The binder covered a patch on a response regulator receiver domain from Pseudomonadaceae, where a helix bearing exposed hydrophobic side chains ran into a loop and a strand, with another helix alongside.

Target sequence: MNKILLIDDDEDILVELQESMMLLGFVCRCASNAKLALIELDRNPDIALIISDLRMPDQSGLRLLQILNERYTEGHRIPIIITSGHADMDDVITLFRNGAADFLPKPIHYEHLVEQLKRFFPEHQMG

Starting 64-residue minibinder: MSSFEEEWDKFFEKILDILEELAETKSISIEVVIEIFRLIQEAEEEKESLKEVLAEVQEILEEQ

Here is the predicted structure of the unmutated complex.
């Protein structure tokens, strides 16, 4: 079963996203920072999508994206969607240059989230 | 890396360079950049020709 890793230092956002994912039939792991996110990835090889905040207390989502690009360079890359309420244009372009799979401005609208899940899990039955 | 994947990587980098230049002059919005990125990603997955993708990108930019 494919899992989704949710990374955000705001626990209310994590709870809200996890509830939305559960309603759509996904199993999630949660991490409140980049260090914990890397531990979850090591422990859960079935994680198939990462949704990460851009700002985290220890390392940015950009740095996490760069670390994971080095780890998964052979075509088994886990797609990483970056979210933020305060990204400027330079942030967005830099994220795309570093291989972000998408950018979702906060607040994340449910229909946009469903669209991205269908893209990455086209055979998953929502719901 | 295949020749197709190499051409797409080069094309993608060129598009990002153009978007970055346009953003420095405040010619485009973040929403347009995201729209163009998503179009390119979908086109790569569907293996559209680069000529078709470029035309679609140009159309979006002209709507600004």
């Amino acid at each position: 079963m494919n899992k989704i890793l949710l990374i955000d230092d705001d626990e209310d956002i994590l709870v809200e996203l996890q509830e939305s994912m559960m309603l759509l039939g996904f199993v999630c792991r949660c991490a409140s920072n980049a260090k914990l996110a890397l531990i979850e990835l090591d422990r859960n090889p079935d994680i198939a999508l990462i949704i990460s905040d851009l700002r985290m207390p220890d390392q940015s989502g950009l740095r996490l994206l760069q670390i994971l690009n080095e780890r998964y360079t052979e075509g088994h890359r886990i797609p990483i969607i970056i979210t933020s309420g305060h990204a400027d244009m330079d942030d967005v372009i830099t994220l795309f240059r570093n291989g972000a799979a998408d950018f979702l401005p906060k607040p994340i609208h449910y229909e946009h989230l469903v669209e991205q899940l269908k893209r990455f899990f086209p055979e998953h039955q929502m719901g | 890396m295949s020749s197709f994947e190499e051409e797409w990587d080069k094309f993608f980098e060129k598009i990002l360079d153009i978007l970055e230049e346009l953003a420095e002059t405040k010619s485009i919005s973040i929403e347009v950049v995201i729209e163009i990125f998503r179009l390119i990603q979908e086109a790569e997955e569907e293996k559209e020709s680069l000529k078709e993708v470029l035309a679609e990108v140009q159309e979006i930019l002209e709507e600004q």

All structures and effects came from computational prediction, not measurement. The binder's first helix lay against the target's Met89, Ile93, Phe96 and Arg97, while its second reached from Asp88 across Phe96 and the Asp102 strand to Arg119. Each mutant was built on the running best, initially the starting design, and compared with it. Substitutions always refer to the binder.

The Ile30Ala form was predicted to grip the target less tightly. On the second helix, Ile30 had rested against the target's Asp88 and Met89. Alanine reached only Met89, suggesting that this position needed more bulk than a methyl group.

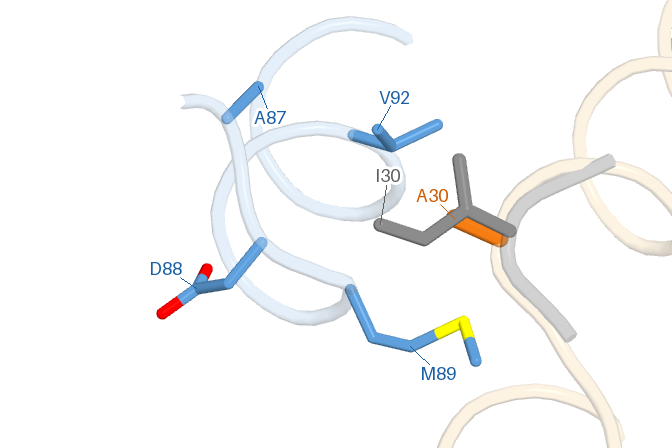
Ile30Ala near the target's Asp88 and Met89, with the old side chain gray, the new one orange and target residues blue. Dashes in these pictures mark polar contacts in a single prediction; a bond that most other predictions lack is treated as absent in the text.

Introduced together, Glu20Leu, Ser29Val and Arg38Asn severely compromised predicted affinity. The model could not place this mutant reliably. Binder Glu20 and Arg38 had formed salt bridges with the target's Arg97 and Asp102, respectively, which neutral replacements could not reproduce. Loop residue Ser29 had only grazed the target's Met89.

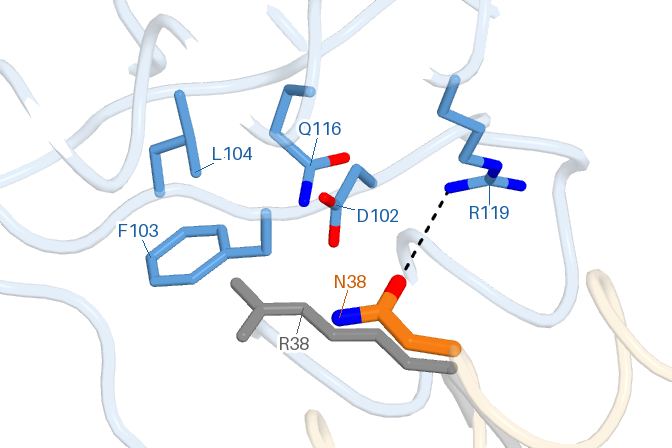
Arg38Asn near the target's Asp102 and Phe103.

With Leu19Met and Glu20Asp, the modelled binder held the target less firmly. Position 19 remained marginal, and the shorter Asp20 kept its contacts with the target's Ile93 and Arg97. Binder Val33 and Ile34, however, lost touch with the target's Phe96, perhaps outweighing new contacts made by binder Gln41.

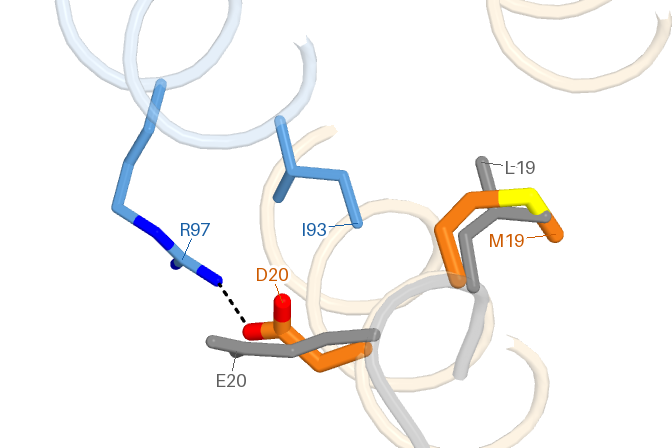
Glu20Asp and Leu19Met beside the target's Ile93 and Arg97.

Per the model, Ile30Arg with Val33Leu lowered affinity. Arginine hydrogen-bonded to the target's Ala87 backbone and lay along Met89, Val92 and Pro105, while leucine traded valine's contacts with Met89 and Phe96 for Val92 and Ile93. Either a charge in nonpolar surroundings or the shifted packing could have been responsible.

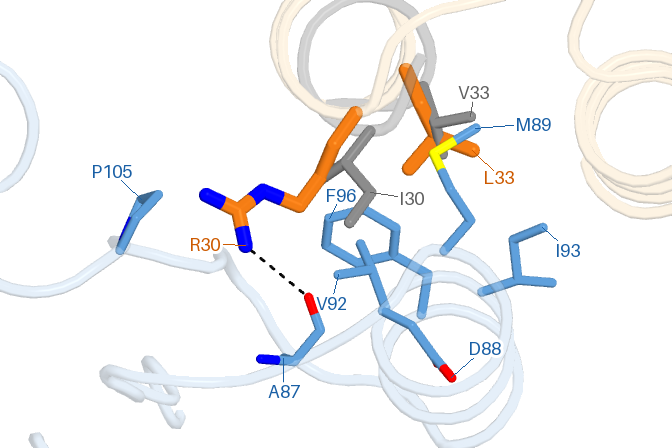
Ile30Arg and Val33Leu among the target's Ala87, Met89, Val92, Ile93 and Phe96.

For Val33Glu with Glu45Gln, the computed verdict was strongly detrimental, and no dependable binding arrangement emerged. The pair put a carboxylate where valine had met the target's Met89 and Phe96, and removed the charge that had paired with its Arg119. Both were plausible costs.

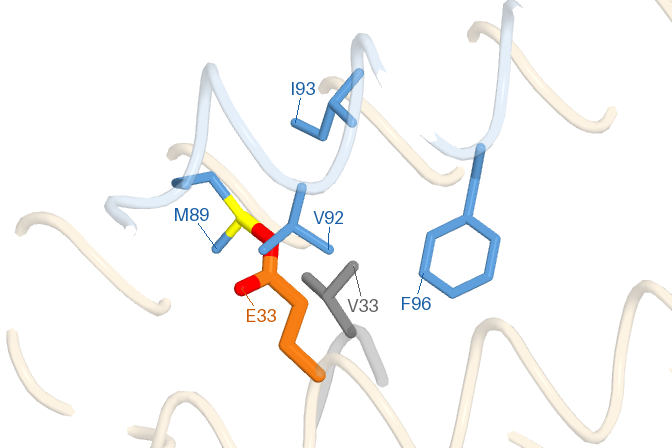
Val33Glu facing the target's Met89 and Phe96.

The Arg38Met form was expected to grip far less tightly. Methionine still touched the target's Asp102 and also met Arg119, but the salt bridge to Asp102 and the hydrogen bond to the Phe103 backbone disappeared. As a lone substitution, it pointed to the importance of arginine's charged, hydrogen-bonding tip.

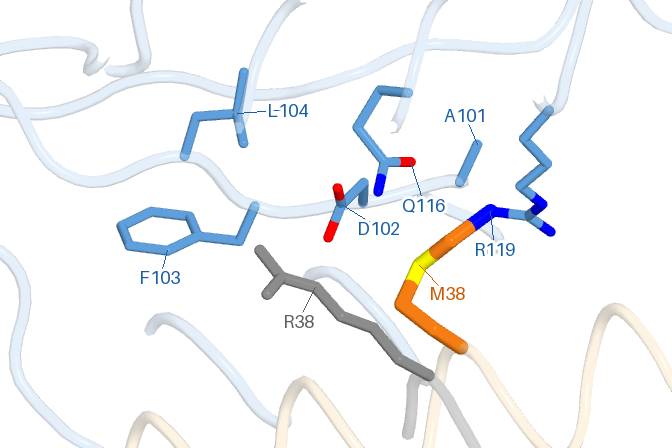
Arg38Met beside the target's Asp102, Phe103 and Arg119.

Introducing Ile30Lys compromised predicted affinity. Lysine preserved isoleucine's contacts with the target's Asp88 and Met89 and added a hydrogen bond to the Ala87 backbone. That bond may not have repaid the cost of drawing a charged group partly out of water.

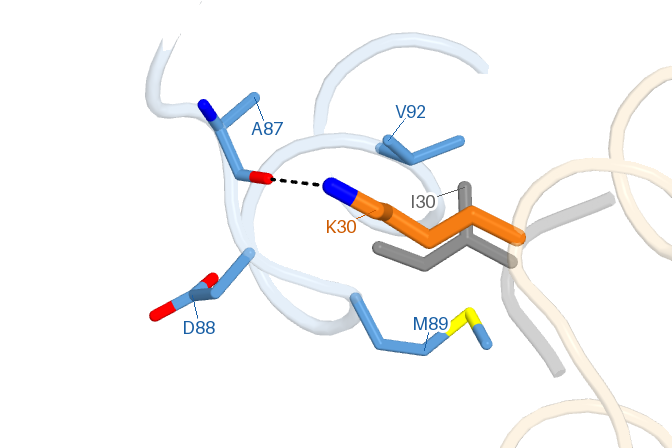
Ile30Lys near the target's Ala87, Asp88 and Met89.

With Ser29Asn and Ile30Leu, the binder was predicted to hold the target more firmly, and this mutant became the running best. Asparagine, like serine, only brushed the target's Met89. Leucine kept Met89 and exchanged Asp88 for Val92, although binder Val33 and Ile34 lost contact with Phe96. The more hydrophobic pairing offered a plausible explanation, but neither substitution was tested alone.

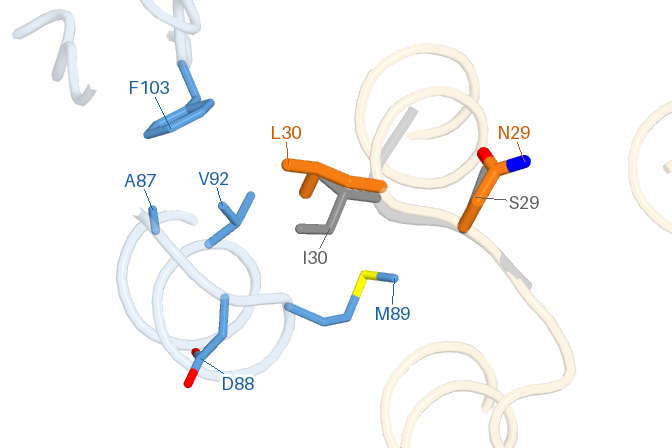
Ile30Leu and Ser29Asn near the target's Asp88, Met89 and Val92.

Per the model, Glu13Phe, Phe37Met and Lys47Gly together boosted affinity, and all three were carried forward. On the first helix, Phe13 lay against the target's Arg97, replacing a salt bridge; aromatic rings often suit arginine's flat, charged end. On the second, Met37 retained the target's Phe96 but left Ala101, which binder Gln41 now engaged. Loop position 47 made no lasting contact either way. The credit could not be divided.

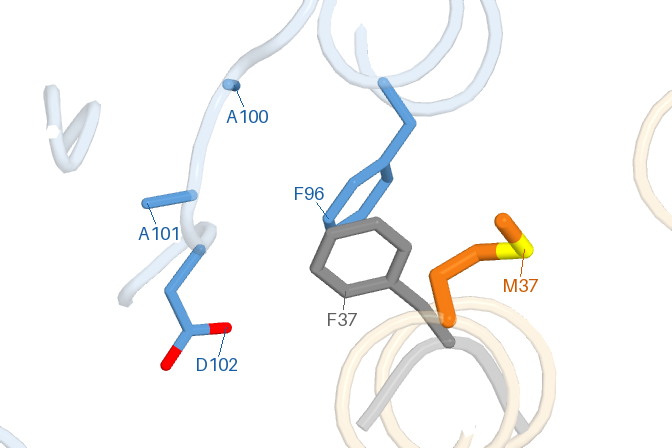
Phe37Met beside the target's Phe96 and Ala101.

The predicted verdict on Asp17Phe, Glu20Ser and Met37Glu was strongly detrimental, with the binder's placement left uncertain. The first two removed the acids that had paired with the target's Arg97, and the third put a charge where methionine had covered its Phe96. Electrostatics and packing probably both suffered.

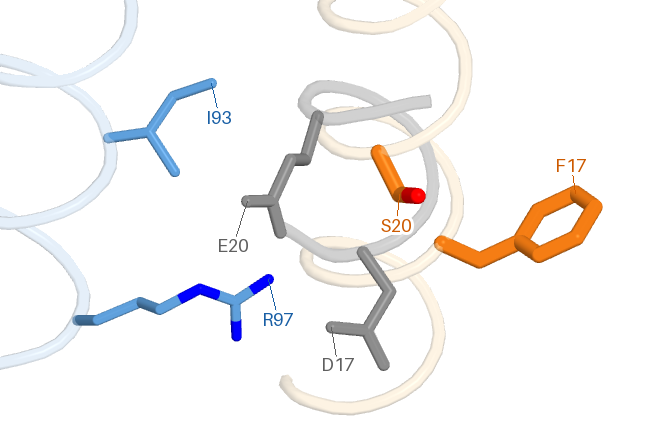
Glu20Ser and Asp17Phe near the target's Ile93 and Arg97, with the mutant laid onto the earlier design's pose.

The form carrying Leu30Phe and Met37Ala gripped far less tightly in the model. Phenylalanine added the target's Pro105 to leucine's partners, and alanine still touched Phe96. However, binder Arg38 and Gln41 lost their hydrogen bonds to the target's Phe103 and Ala101 backbone. Swapping bulk between these positions may have unseated the second helix.

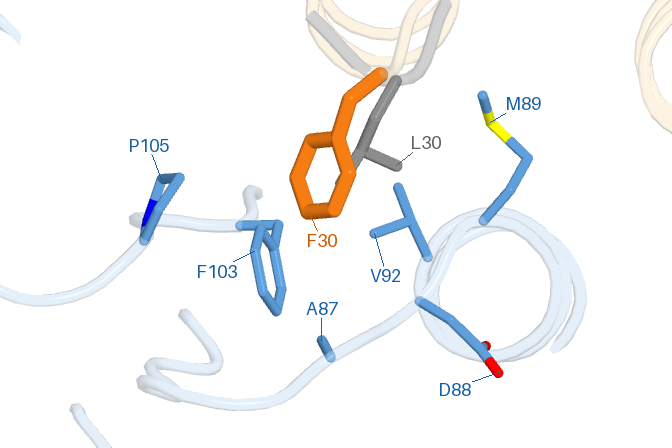
Leu30Phe near the target's Met89, Val92 and Pro105.

Introduced together, Phe13Gln and Leu16Val sharply compromised computed affinity. Glutamine hydrogen-bonded to the target's Arg97 in place of the ring contact, while the shorter valine met Ile93 and Arg97 but no longer Phe96. Binder Phe12 also left Phe96, and binder Asp17 lost its salt bridge to Arg97, suggesting that the first helix had shifted.

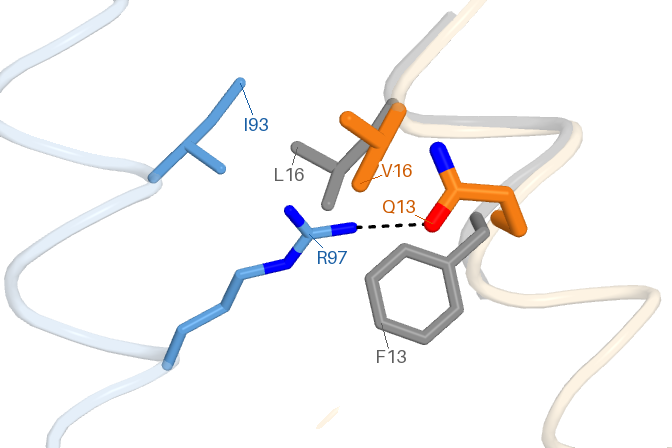
Leu16Val and Phe13Gln near the target's Ile93 and Arg97, with the old binder laid onto the new pose.

With Asn29Trp, Leu30Lys and Val33Met, the predicted hold was far weaker, and the model settled on no trustworthy arrangement. All three positions had lain near the target's Met89. Lysine at 30 had already been unfavorable alone, and larger neighbors may have added crowding.

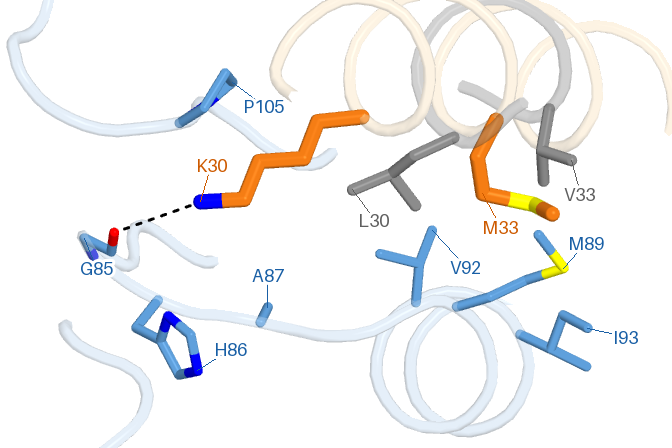
Leu30Lys and Val33Met near the target's Met89, Val92 and Ile93.

Per the model, Gln41Leu boosted affinity, making this mutant the running best. Glutamine, on the second helix, had hydrogen-bonded to the target's Ala101 backbone and Arg119. Leucine gave up those bonds and nestled against Phe96 and Ala101, while binder Leu16 gained contact with Ile93. Covering nonpolar surface was apparently worth more here than the polar links.

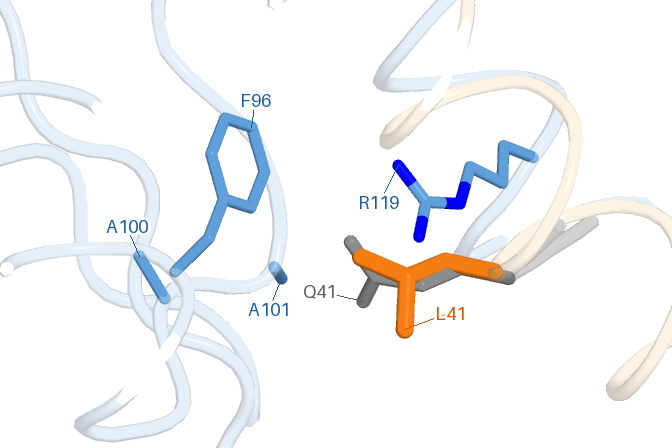
Gln41Leu among the target's Phe96, Ala101 and Arg119.

For Met37Leu, Leu41Ala and Glu48Arg, the computed verdict was strongly detrimental. Leu37 kept the target's Phe96, and loop position 48 stayed clear of the interface. Ala41, though, lost Phe96 and only skimmed Ala101, and binder Leu16 lost Ile93 and Phe96. A new salt bridge from binder Glu42 to the target's Arg119 seemingly could not offset the thinner packing.

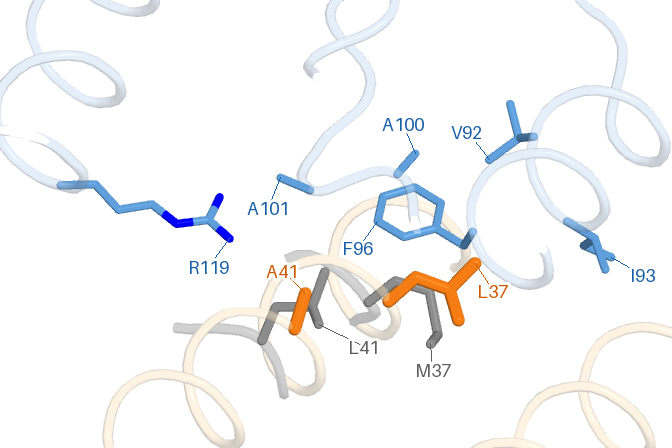
Leu41Ala and Met37Leu near the target's Phe96 and Ala101.

The form with Leu16Glu and Leu30Tyr was predicted to grip far less tightly and could not be positioned with confidence. Leu16 had spanned the target's Ile93, Phe96 and Arg97, a largely nonpolar seat for a carboxylate. Tyrosine may also have been too bulky for leucine's place against Met89 and Val92.

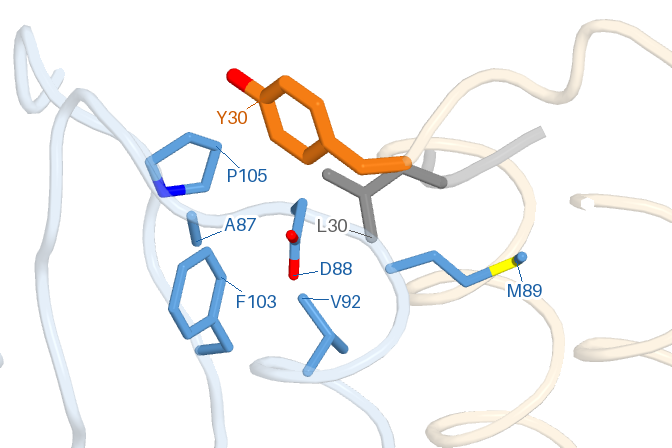
Leu30Tyr near the target's Met89 and Val92.

The best design overall combined Glu13Phe, Ser29Asn, Ile30Leu, Phe37Met, Gln41Leu and Lys47Gly. Its interface was confidently modelled, and its predicted binding was far better than that of the starting design.

Final sequence: MSSFEEEWDKFFFKILDILEELAETKSINLEVVIEIMRLILEAEEEGESLKEVLAEVQEILEEQ

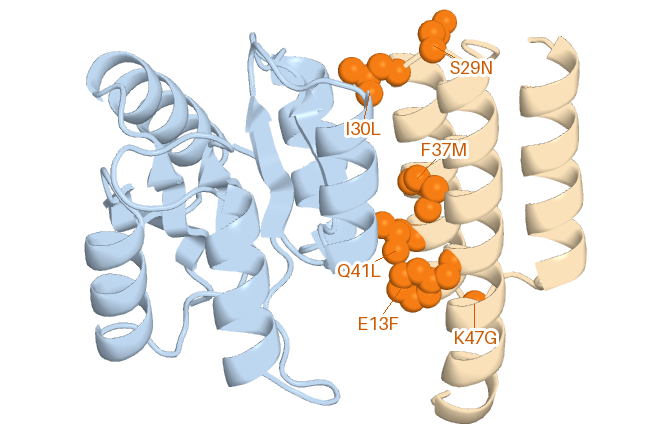
The final complex, with the target pale blue, the binder pale orange and the side chains that differ from the start as orange spheres.

The predictions favored a hydrophobic center with complementary charges around it. The target's Phe96 was covered by binder Phe12, Leu16, Met37 and Leu41, and its Met89 by binder Ala23, Leu30 and Val33. Single substitutions gave the clearest guidance: leucine over glutamine at 41, arginine over methionine at 38 for the target's Asp102 and Phe103 backbone, and a medium-sized aliphatic side chain over alanine or lysine at 30.

Combined substitutions suggested, less certainly, keeping binder Asp17, Glu20 and Phe13 around the target's Arg97, and binder Glu45 opposite its Arg119. The patterns to avoid were charges at binder positions 16, 30, 33 and 37, aromatic rings at 30, smaller side chains at 16 and 41, and trading hydrophobic packing for a hydrogen bond.